Antibody Fv variants against a Salmonella DUF1076 domain-containing protein

The antibody Fv covers a surface of the Salmonella DUF1076 domain-containing protein formed mainly by an isoleucine-rich helix and neighbouring loops, with several charged residues among the nonpolar ones. All structures and binding outcomes described here are computed predictions, not measurements.

Target sequence: MLAVPEKGVFVKTGSQSDICQLFDEAALIQLIIDGAVHPVSRAPLSADMIISKDECCFDTTKGSFIIP

Starting Fv: VH: QVQLVQSGAEVKKPGASVKVSCKASGYTFTDQNVSWVRQAPGQGIEWMGWILPDDGVTNYAQKVQGRVTMTTDRSTSTAYMDLRSLRSDDTAVYYCARKGDPGDPNEDLKTLMAVWGQGTTVTVSS VL: DVVMTQSPLSLPVTLGQPASISCRSSQSLLRIGDTYFFNWFQQRPGQSPRRLIYKASERVSGVPDRFSGSGSGTDFTLKISRVEAEDVGFYYCMQFISYPYTFGGGTKVEIK

Folding the sequences together gives this model.
């Protein structure tokens, strides 16, 4: 069973995507400091892709988090 | 013993192209972000972009988009930056920078721009 | 683009005295938690830049403890508690909160 993150943050899967993914906060910070790509989309990753929890919701039709 | 060794100085005319190399020595070339920056004479530092060697993903600064191509050759542990349609304001020292060895016990040395090449002077003049 | 503004442009100091360099960003460099996406670099005469401080306040391994970084939001400071001859050169701040990554214009530290 995968562990639930201590603090979750939402990140776009790409700069033009309205699909969001929940990350562990510490893991995301390390990815950005390492200059890594988004693990799903493989797009360049930066802190400005972080989306507030208030701006994301779960879309049951798509089965994913989105920016409505 | 971690080093990035870049190719030698270049003198070019406007409209030509330049290809700068950046070879990693002292550790195995791995899937690590390679950043390129430049510094015009008497000026600050300008980020040009980066490449992720294993899958070739690139991210270029808009100012050089369309004129730059970054590539790698994993068999020689070498990254390349090719800049085309050179102008006099492309005169600069070009640097590569990357993370240190992923096996290094010091985590701060394994982050973005921890290790820098010695620089390559490119002069564009008519 | 995020604009990084450094001051002063030139900083003459006496050996053994403190030095302080300021960097201001056009937008906050805090996005999540307490982490700042901000670096300080040193460039000695004739050499490549080297990173001194990451996360605004974390000293890179091997950097002398006379270097310290502080700041929050948009205002950041690099301090050298007692300047030594080897500290002569240019100092640059850098943000990596968004692409393109941008640097400050630099501060020249020199011995007077």

Binder residues are marked HC (heavy chain) or LC (light chain), and unmarked residues belong to the target. Numbering is sequential along each chain. Each variant is made from and compared with the template, the best design so far, which is initially the starting Fv.

The first edit is LC R31L in CDR-L1, where the arginine lies against A47 and I50 and hydrogen-bonds to the I50 backbone. The variant ranks lower. Leucine still touches both residues but cannot form the side-chain hydrogen bond, a likely reason for the drop.

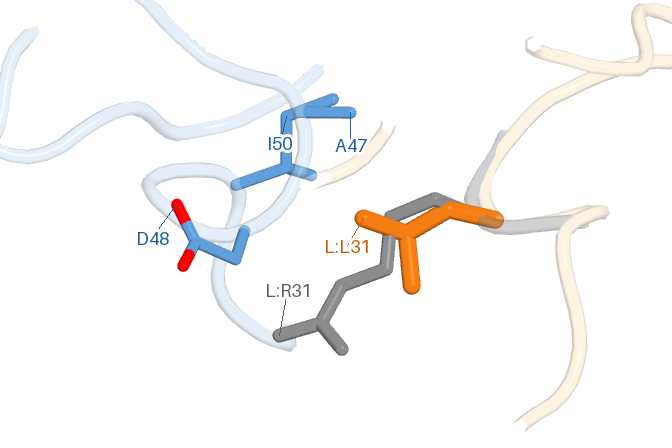
LC R31L is shown near A47, D48 and I50, with the old side chain gray, the new one orange and target residues blue. These views use one predicted model apiece and draw its polar contacts as dashes; a bond that most other predictions lack is treated as absent in the text.

LC R31Y replaces the same arginine, together with LC F37I and LC S98D. The phenylalanine contacts target I32 and A47, and the CDR-L3 serine contacts D48. This combination is expected to hurt. No reliable pose emerges, so lost packing and repulsion from D48 are only possible causes.

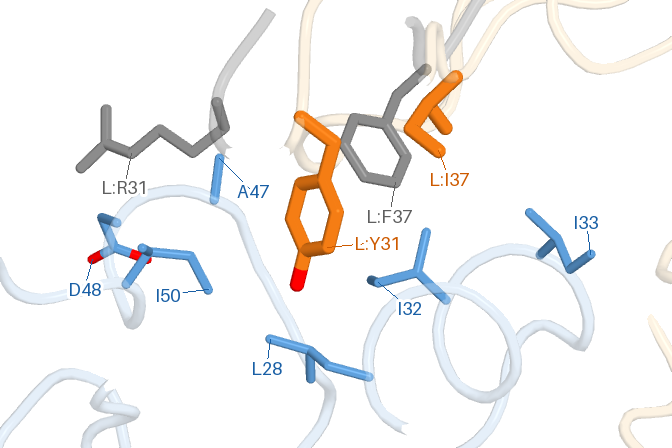
LC R31Y and LC F37I are shown with target I32, I33, A47 and I50.

Another variant combines LC R31E with LC G33S, at a glycine that grazes E25, and LC Y99R. The CDR-L3 tyrosine rests on P44 and S46 and hydrogen-bonds to the L45 backbone. The result ranks far lower, and its placement is uncertain. Removing two residues that bond to the target backbone may be costly, although no edit is isolated.

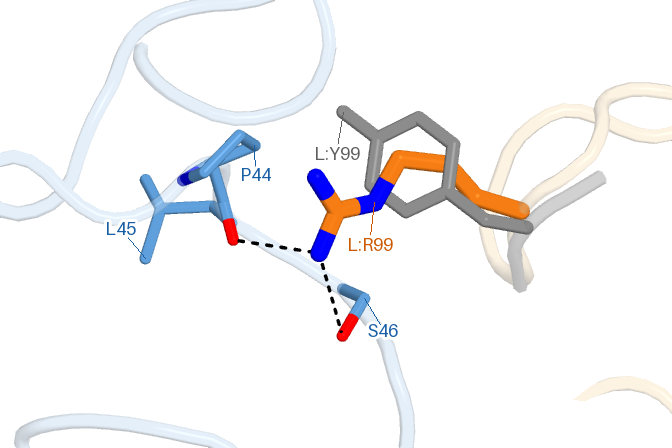
LC Y99R is shown beside P44, L45 and S46.

In CDR-H3, HC K99H replaces a lysine lying against D34. The rank is about the same, and the template is kept. Histidine hydrogen-bonds to the D34 backbone, apparently an even exchange for the lysine contact.

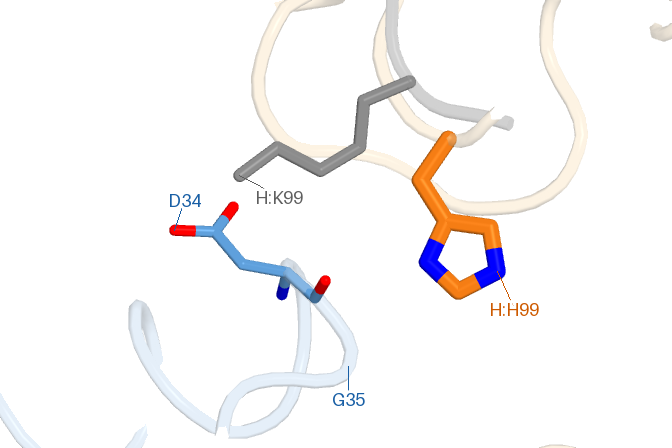
HC K99H appears with D34 and G35.

HC D55F removes a CDR-H2 aspartate that forms a salt bridge with R42. It is expected to make little difference. The ring lies against R42 instead, and aromatic contact with arginine may offset the lost charge pair.

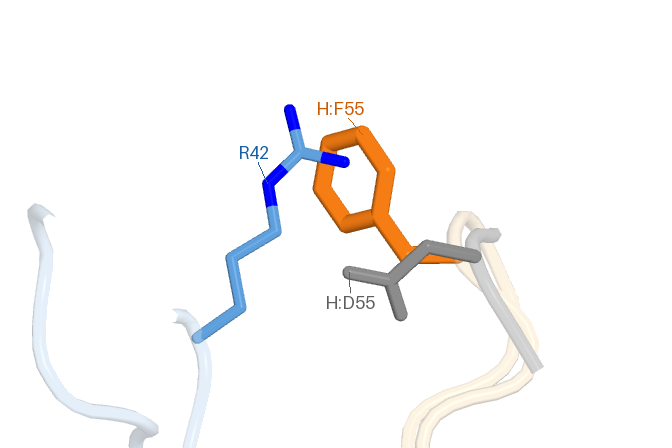
HC D55F is shown next to R42.

LC S98Q lengthens the polar side chain that touches D48. This variant ranks level with the template. Glutamine meets the same aspartate, and its extra reach finds no new partner.

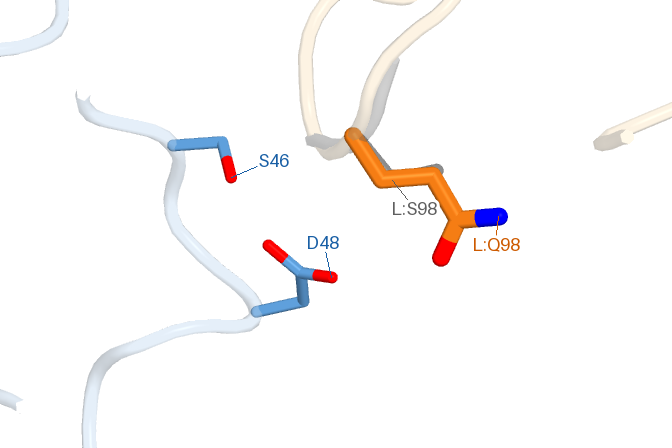
LC S98Q is drawn with S46 and D48.

HC L52F puts a ring in place of the CDR-H2 leucine that contacts V37. The ranking hardly moves. Phenylalanine keeps V37 and also reaches R42, but the added contact brings no predicted benefit.

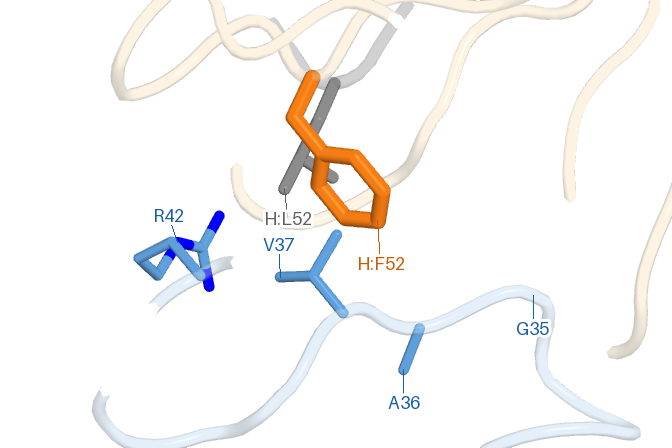
HC L52F is shown near G35, A36, V37 and R42.

HC V57I, LC I97L and LC S98R come together. The CDR-H2 valine only brushes V37 and R42, the CDR-L3 isoleucine makes backbone-to-backbone hydrogen bonds with A47 and D48, and the serine touches D48. The set is expected neither to help nor to hurt. HC I57 meets R42, LC L97 meets target I32 and A47, and LC R98 meets A47. This packing may balance the loss of the backbone bonds.

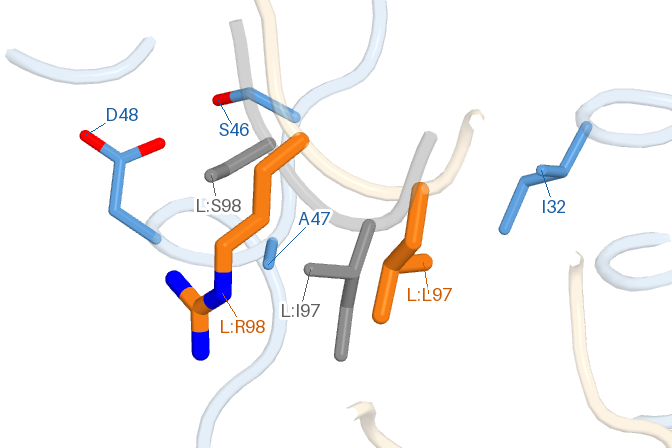
LC I97L and LC S98R appear with target I32, S46, A47 and D48.

The next variant carries HC V57T, HC K110R and LC I32T. The valine is marginal to V37 and R42, as the lysine is to D34, whereas the CDR-L1 isoleucine sits among V9, E25, I29 and I50. The rank is essentially unchanged. Both HC positions stay peripheral. LC T32 keeps I29 and I50, and both it and the LC G33 backbone hydrogen-bond to E25, perhaps compensating for reduced nonpolar contact.

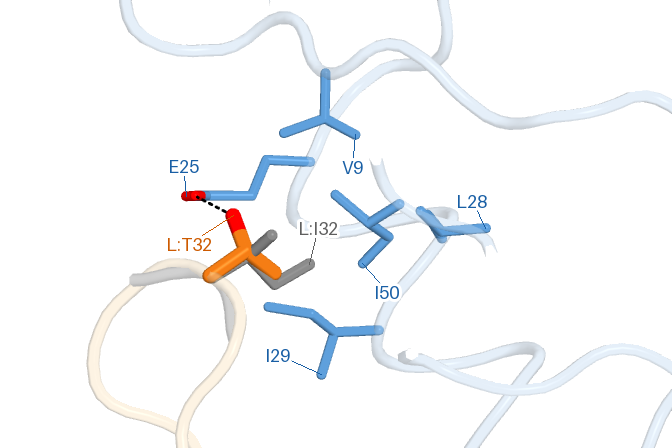
LC I32T is shown among V9, E25, I29 and I50.

HC T111F enlarges a CDR-H3 residue resting on target I33. Its expected effect is neutral. The ring stays on I33, while gains elsewhere, including a hydrogen bond from LC S98 to D48, may be cancelled by lost packing at LC R31 and LC K55.

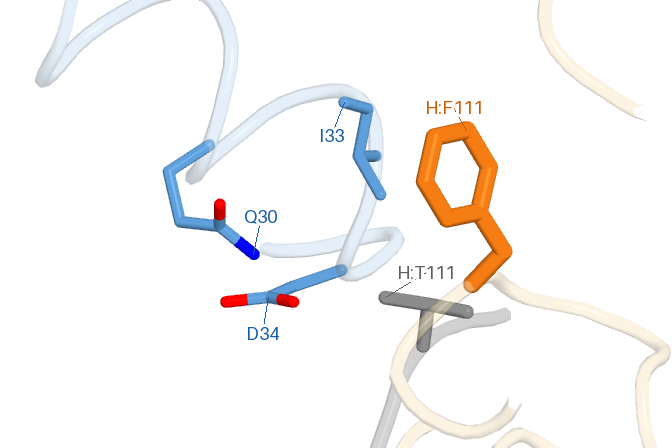
HC T111F is drawn with target Q30, I33 and D34.

LC I32Y, LC G33N and LC K55I change the isoleucine that contacts V9, E25, I29 and I50, the glycine near E25, and a CDR-L2 lysine on target I33. Together they rank lower. The larger CDR-L1 side chains might crowd the site, but the modelled pose is too uncertain to show this.

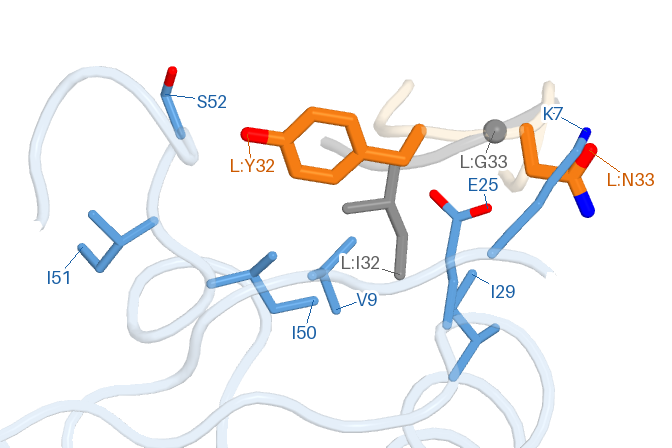
LC I32Y and LC G33N are shown near V9, E25, I29 and I50.

LC R31F returns to the arginine that touches A47 and bonds to the I50 backbone. The edit is expected to hurt. Phenylalanine contacts L28, I29 and I50 but, like leucine, loses the hydrogen bond. These single edits suggest that nonpolar contact alone cannot replace arginine here.

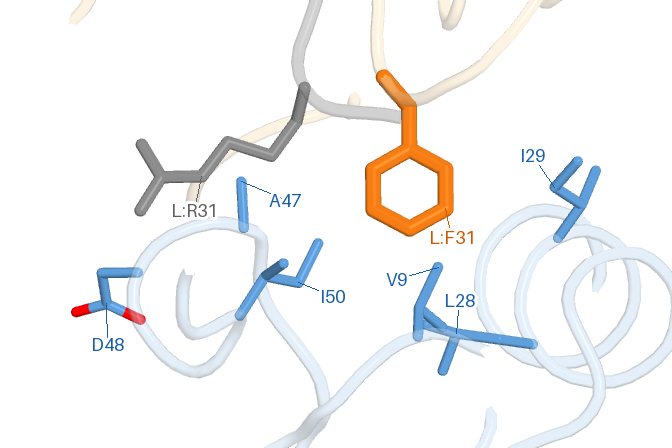
LC R31F appears with L28, I29, A47 and I50.

HC L52F, HC K99Y and LC G33N alter the leucine on V37, the lysine on D34 and the glycine bordering E25. The variant ranks lower and has no dependable pose to explain why. Since HC L52F alone is neutral, the cost probably comes from the other edits or from the combination.

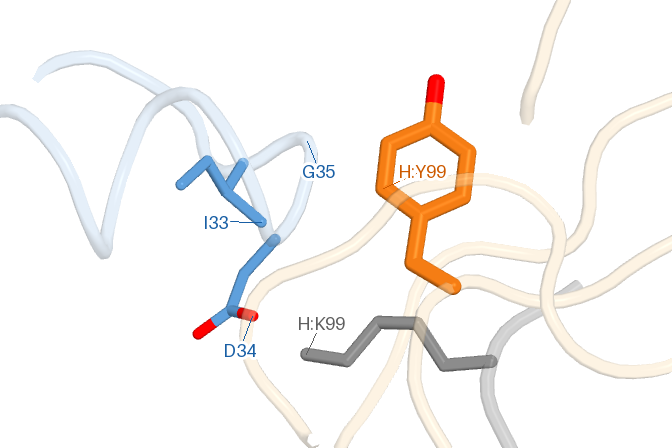
HC K99Y is shown beside target I33, D34 and G35.

HC D55Y, LC G33R and LC Y99R replace the salt-bridge partner of R42, the glycine near E25 and the tyrosine bonded to the L45 backbone. They are expected to hurt greatly, and the Fv cannot be placed with confidence. Both variants containing LC Y99R fall steeply, which implicates that edit without isolating it.

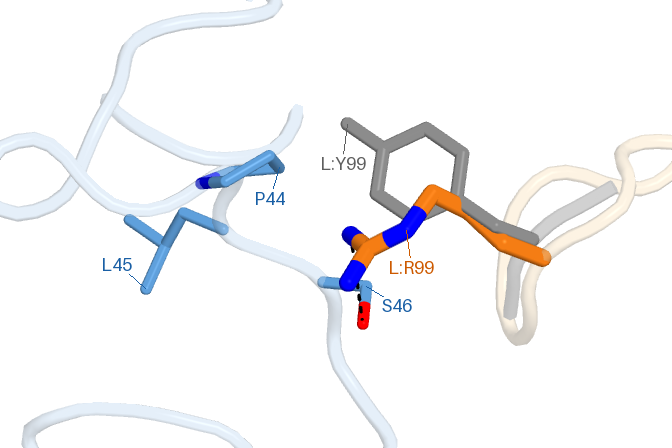
LC Y99R is drawn against P44, L45 and S46.

LC I97Y replaces the isoleucine whose backbone pairs with A47 and D48. It ranks higher and becomes the template. Tyrosine preserves those hydrogen bonds and adds packing against both residues, which probably accounts for the gain. Elsewhere, LC F37 reaches I29 and LC S98 hydrogen-bonds to D48, while LC R31 and LC K55 lose packing.

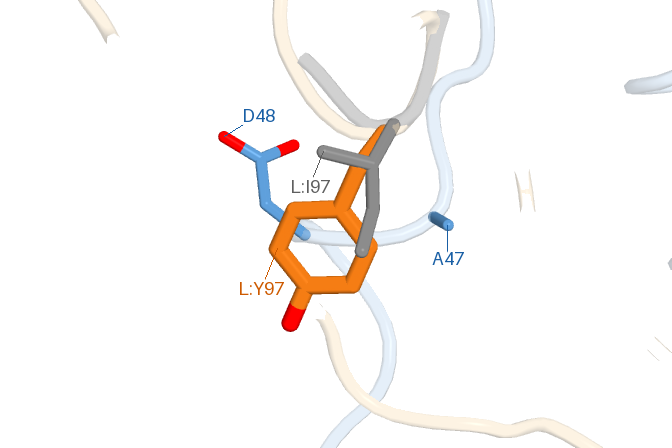
LC I97Y is shown with A47 and D48.

On this template, LC S98V removes the hydroxyl of the serine now bonded to D48. The variant ranks about equally and is not retained. Valine still touches D48, suggesting that the hydrogen bond is dispensable.

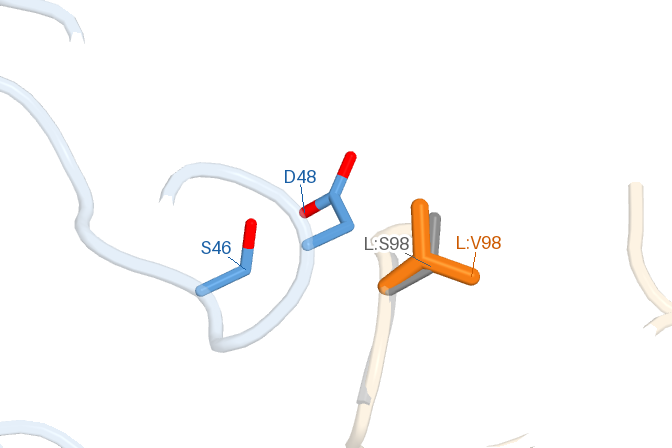
LC S98V appears next to S46 and D48.

HC N33Y, HC D108N and LC Y99S follow. The CDR-H1 asparagine hydrogen-bonds to the G35 backbone, the CDR-H3 aspartate has no consistent partner, and the tyrosine spans P44, L45 and S46. This set ranks lower. HC Y33 contacts G35 and P44 without the bond, HC N108 remains unengaged, and LC S99 only skims S46 and D48. Packing by HC N59 and LC F96 is also lost. New contacts with R42 and D34 apparently fail to make up for these losses.

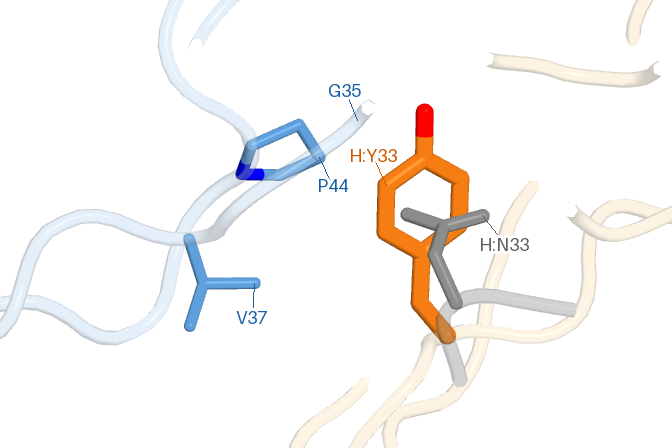
HC N33Y is shown with G35, V37 and P44, with the old binder laid onto the new pose.

HC V57I is then combined with LC I32V and LC G33V. In the template, the valine brushes V37 and R42, the isoleucine contacts E25, I29 and I50, and the glycine scarcely reaches E25 and I29. The combination is expected to help and becomes the template. HC I57 stays peripheral, while LC V32 shifts onto I50, I51 and S52, and LC V33 takes over E25, I29 and I50. LC R31 regains its bond to the I50 backbone and forms a salt bridge with E55, and LC F37 adds target I33. Broader CDR-L1 contact is a plausible cause, though no single edit can be credited.

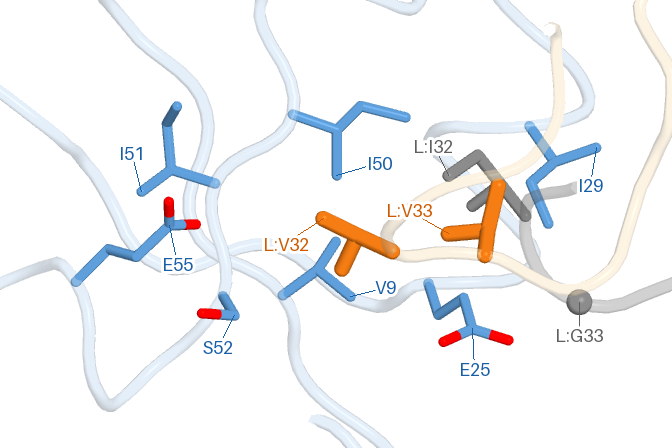
LC I32V and LC G33V are shown with E25, I29, I50, I51, S52 and E55, with the old binder laid onto the new pose.

This variant is the best overall, carrying HC V57I, LC I32V, LC G33V and LC I97Y. It ranks far higher than the starting Fv, and its interface is predicted with moderate confidence.

Final Fv: VH: QVQLVQSGAEVKKPGASVKVSCKASGYTFTDQNVSWVRQAPGQGIEWMGWILPDDGITNYAQKVQGRVTMTTDRSTSTAYMDLRSLRSDDTAVYYCARKGDPGDPNEDLKTLMAVWGQGTTVTVSS VL: DVVMTQSPLSLPVTLGQPASISCRSSQSLLRVVDTYFFNWFQQRPGQSPRRLIYKASERVSGVPDRFSGSGSGTDFTLKISRVEAEDVGFYYCMQFYSYPYTFGGGTKVEIK

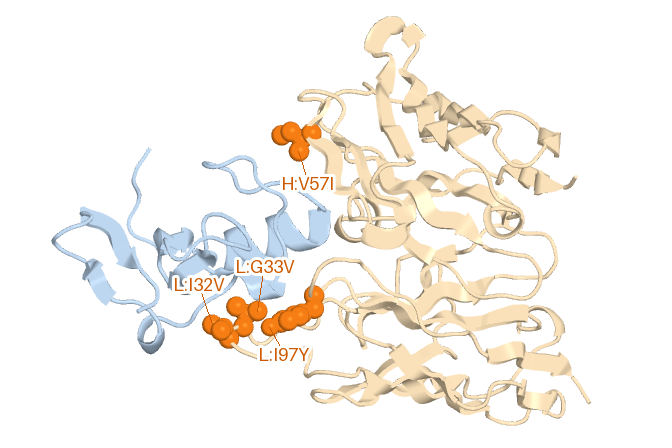
The final complex is shown with the target pale blue, the binder pale orange and side chains that differ from the start as orange spheres.

The predictions favor a binder that covers the target's isoleucines while hydrogen-bonding to its exposed backbone. The clearest preferences are arginine at LC 31, facing I50 and E55, and tyrosine at LC 97, against A47 and D48. Combined edits also support tyrosine at LC 99, along P44 to S46, and compact nonpolar valines at LC 32 and 33. The aromatic LC F37 and LC F96 cover the helix, HC W50 covers V37 and P44, and HC N33 and HC L112 bond to the backbone, although none of these is tested alone.

HC 52, HC 55, HC 99, HC 111 and LC 98 tolerate the single edits tried without predicted gain, so added bulk there is not enough. The predictions disfavor nonpolar replacements for LC R31 and, less certainly, arginine or serine at LC 99 and polar side chains at LC 33, all of which except the first are seen only in combinations.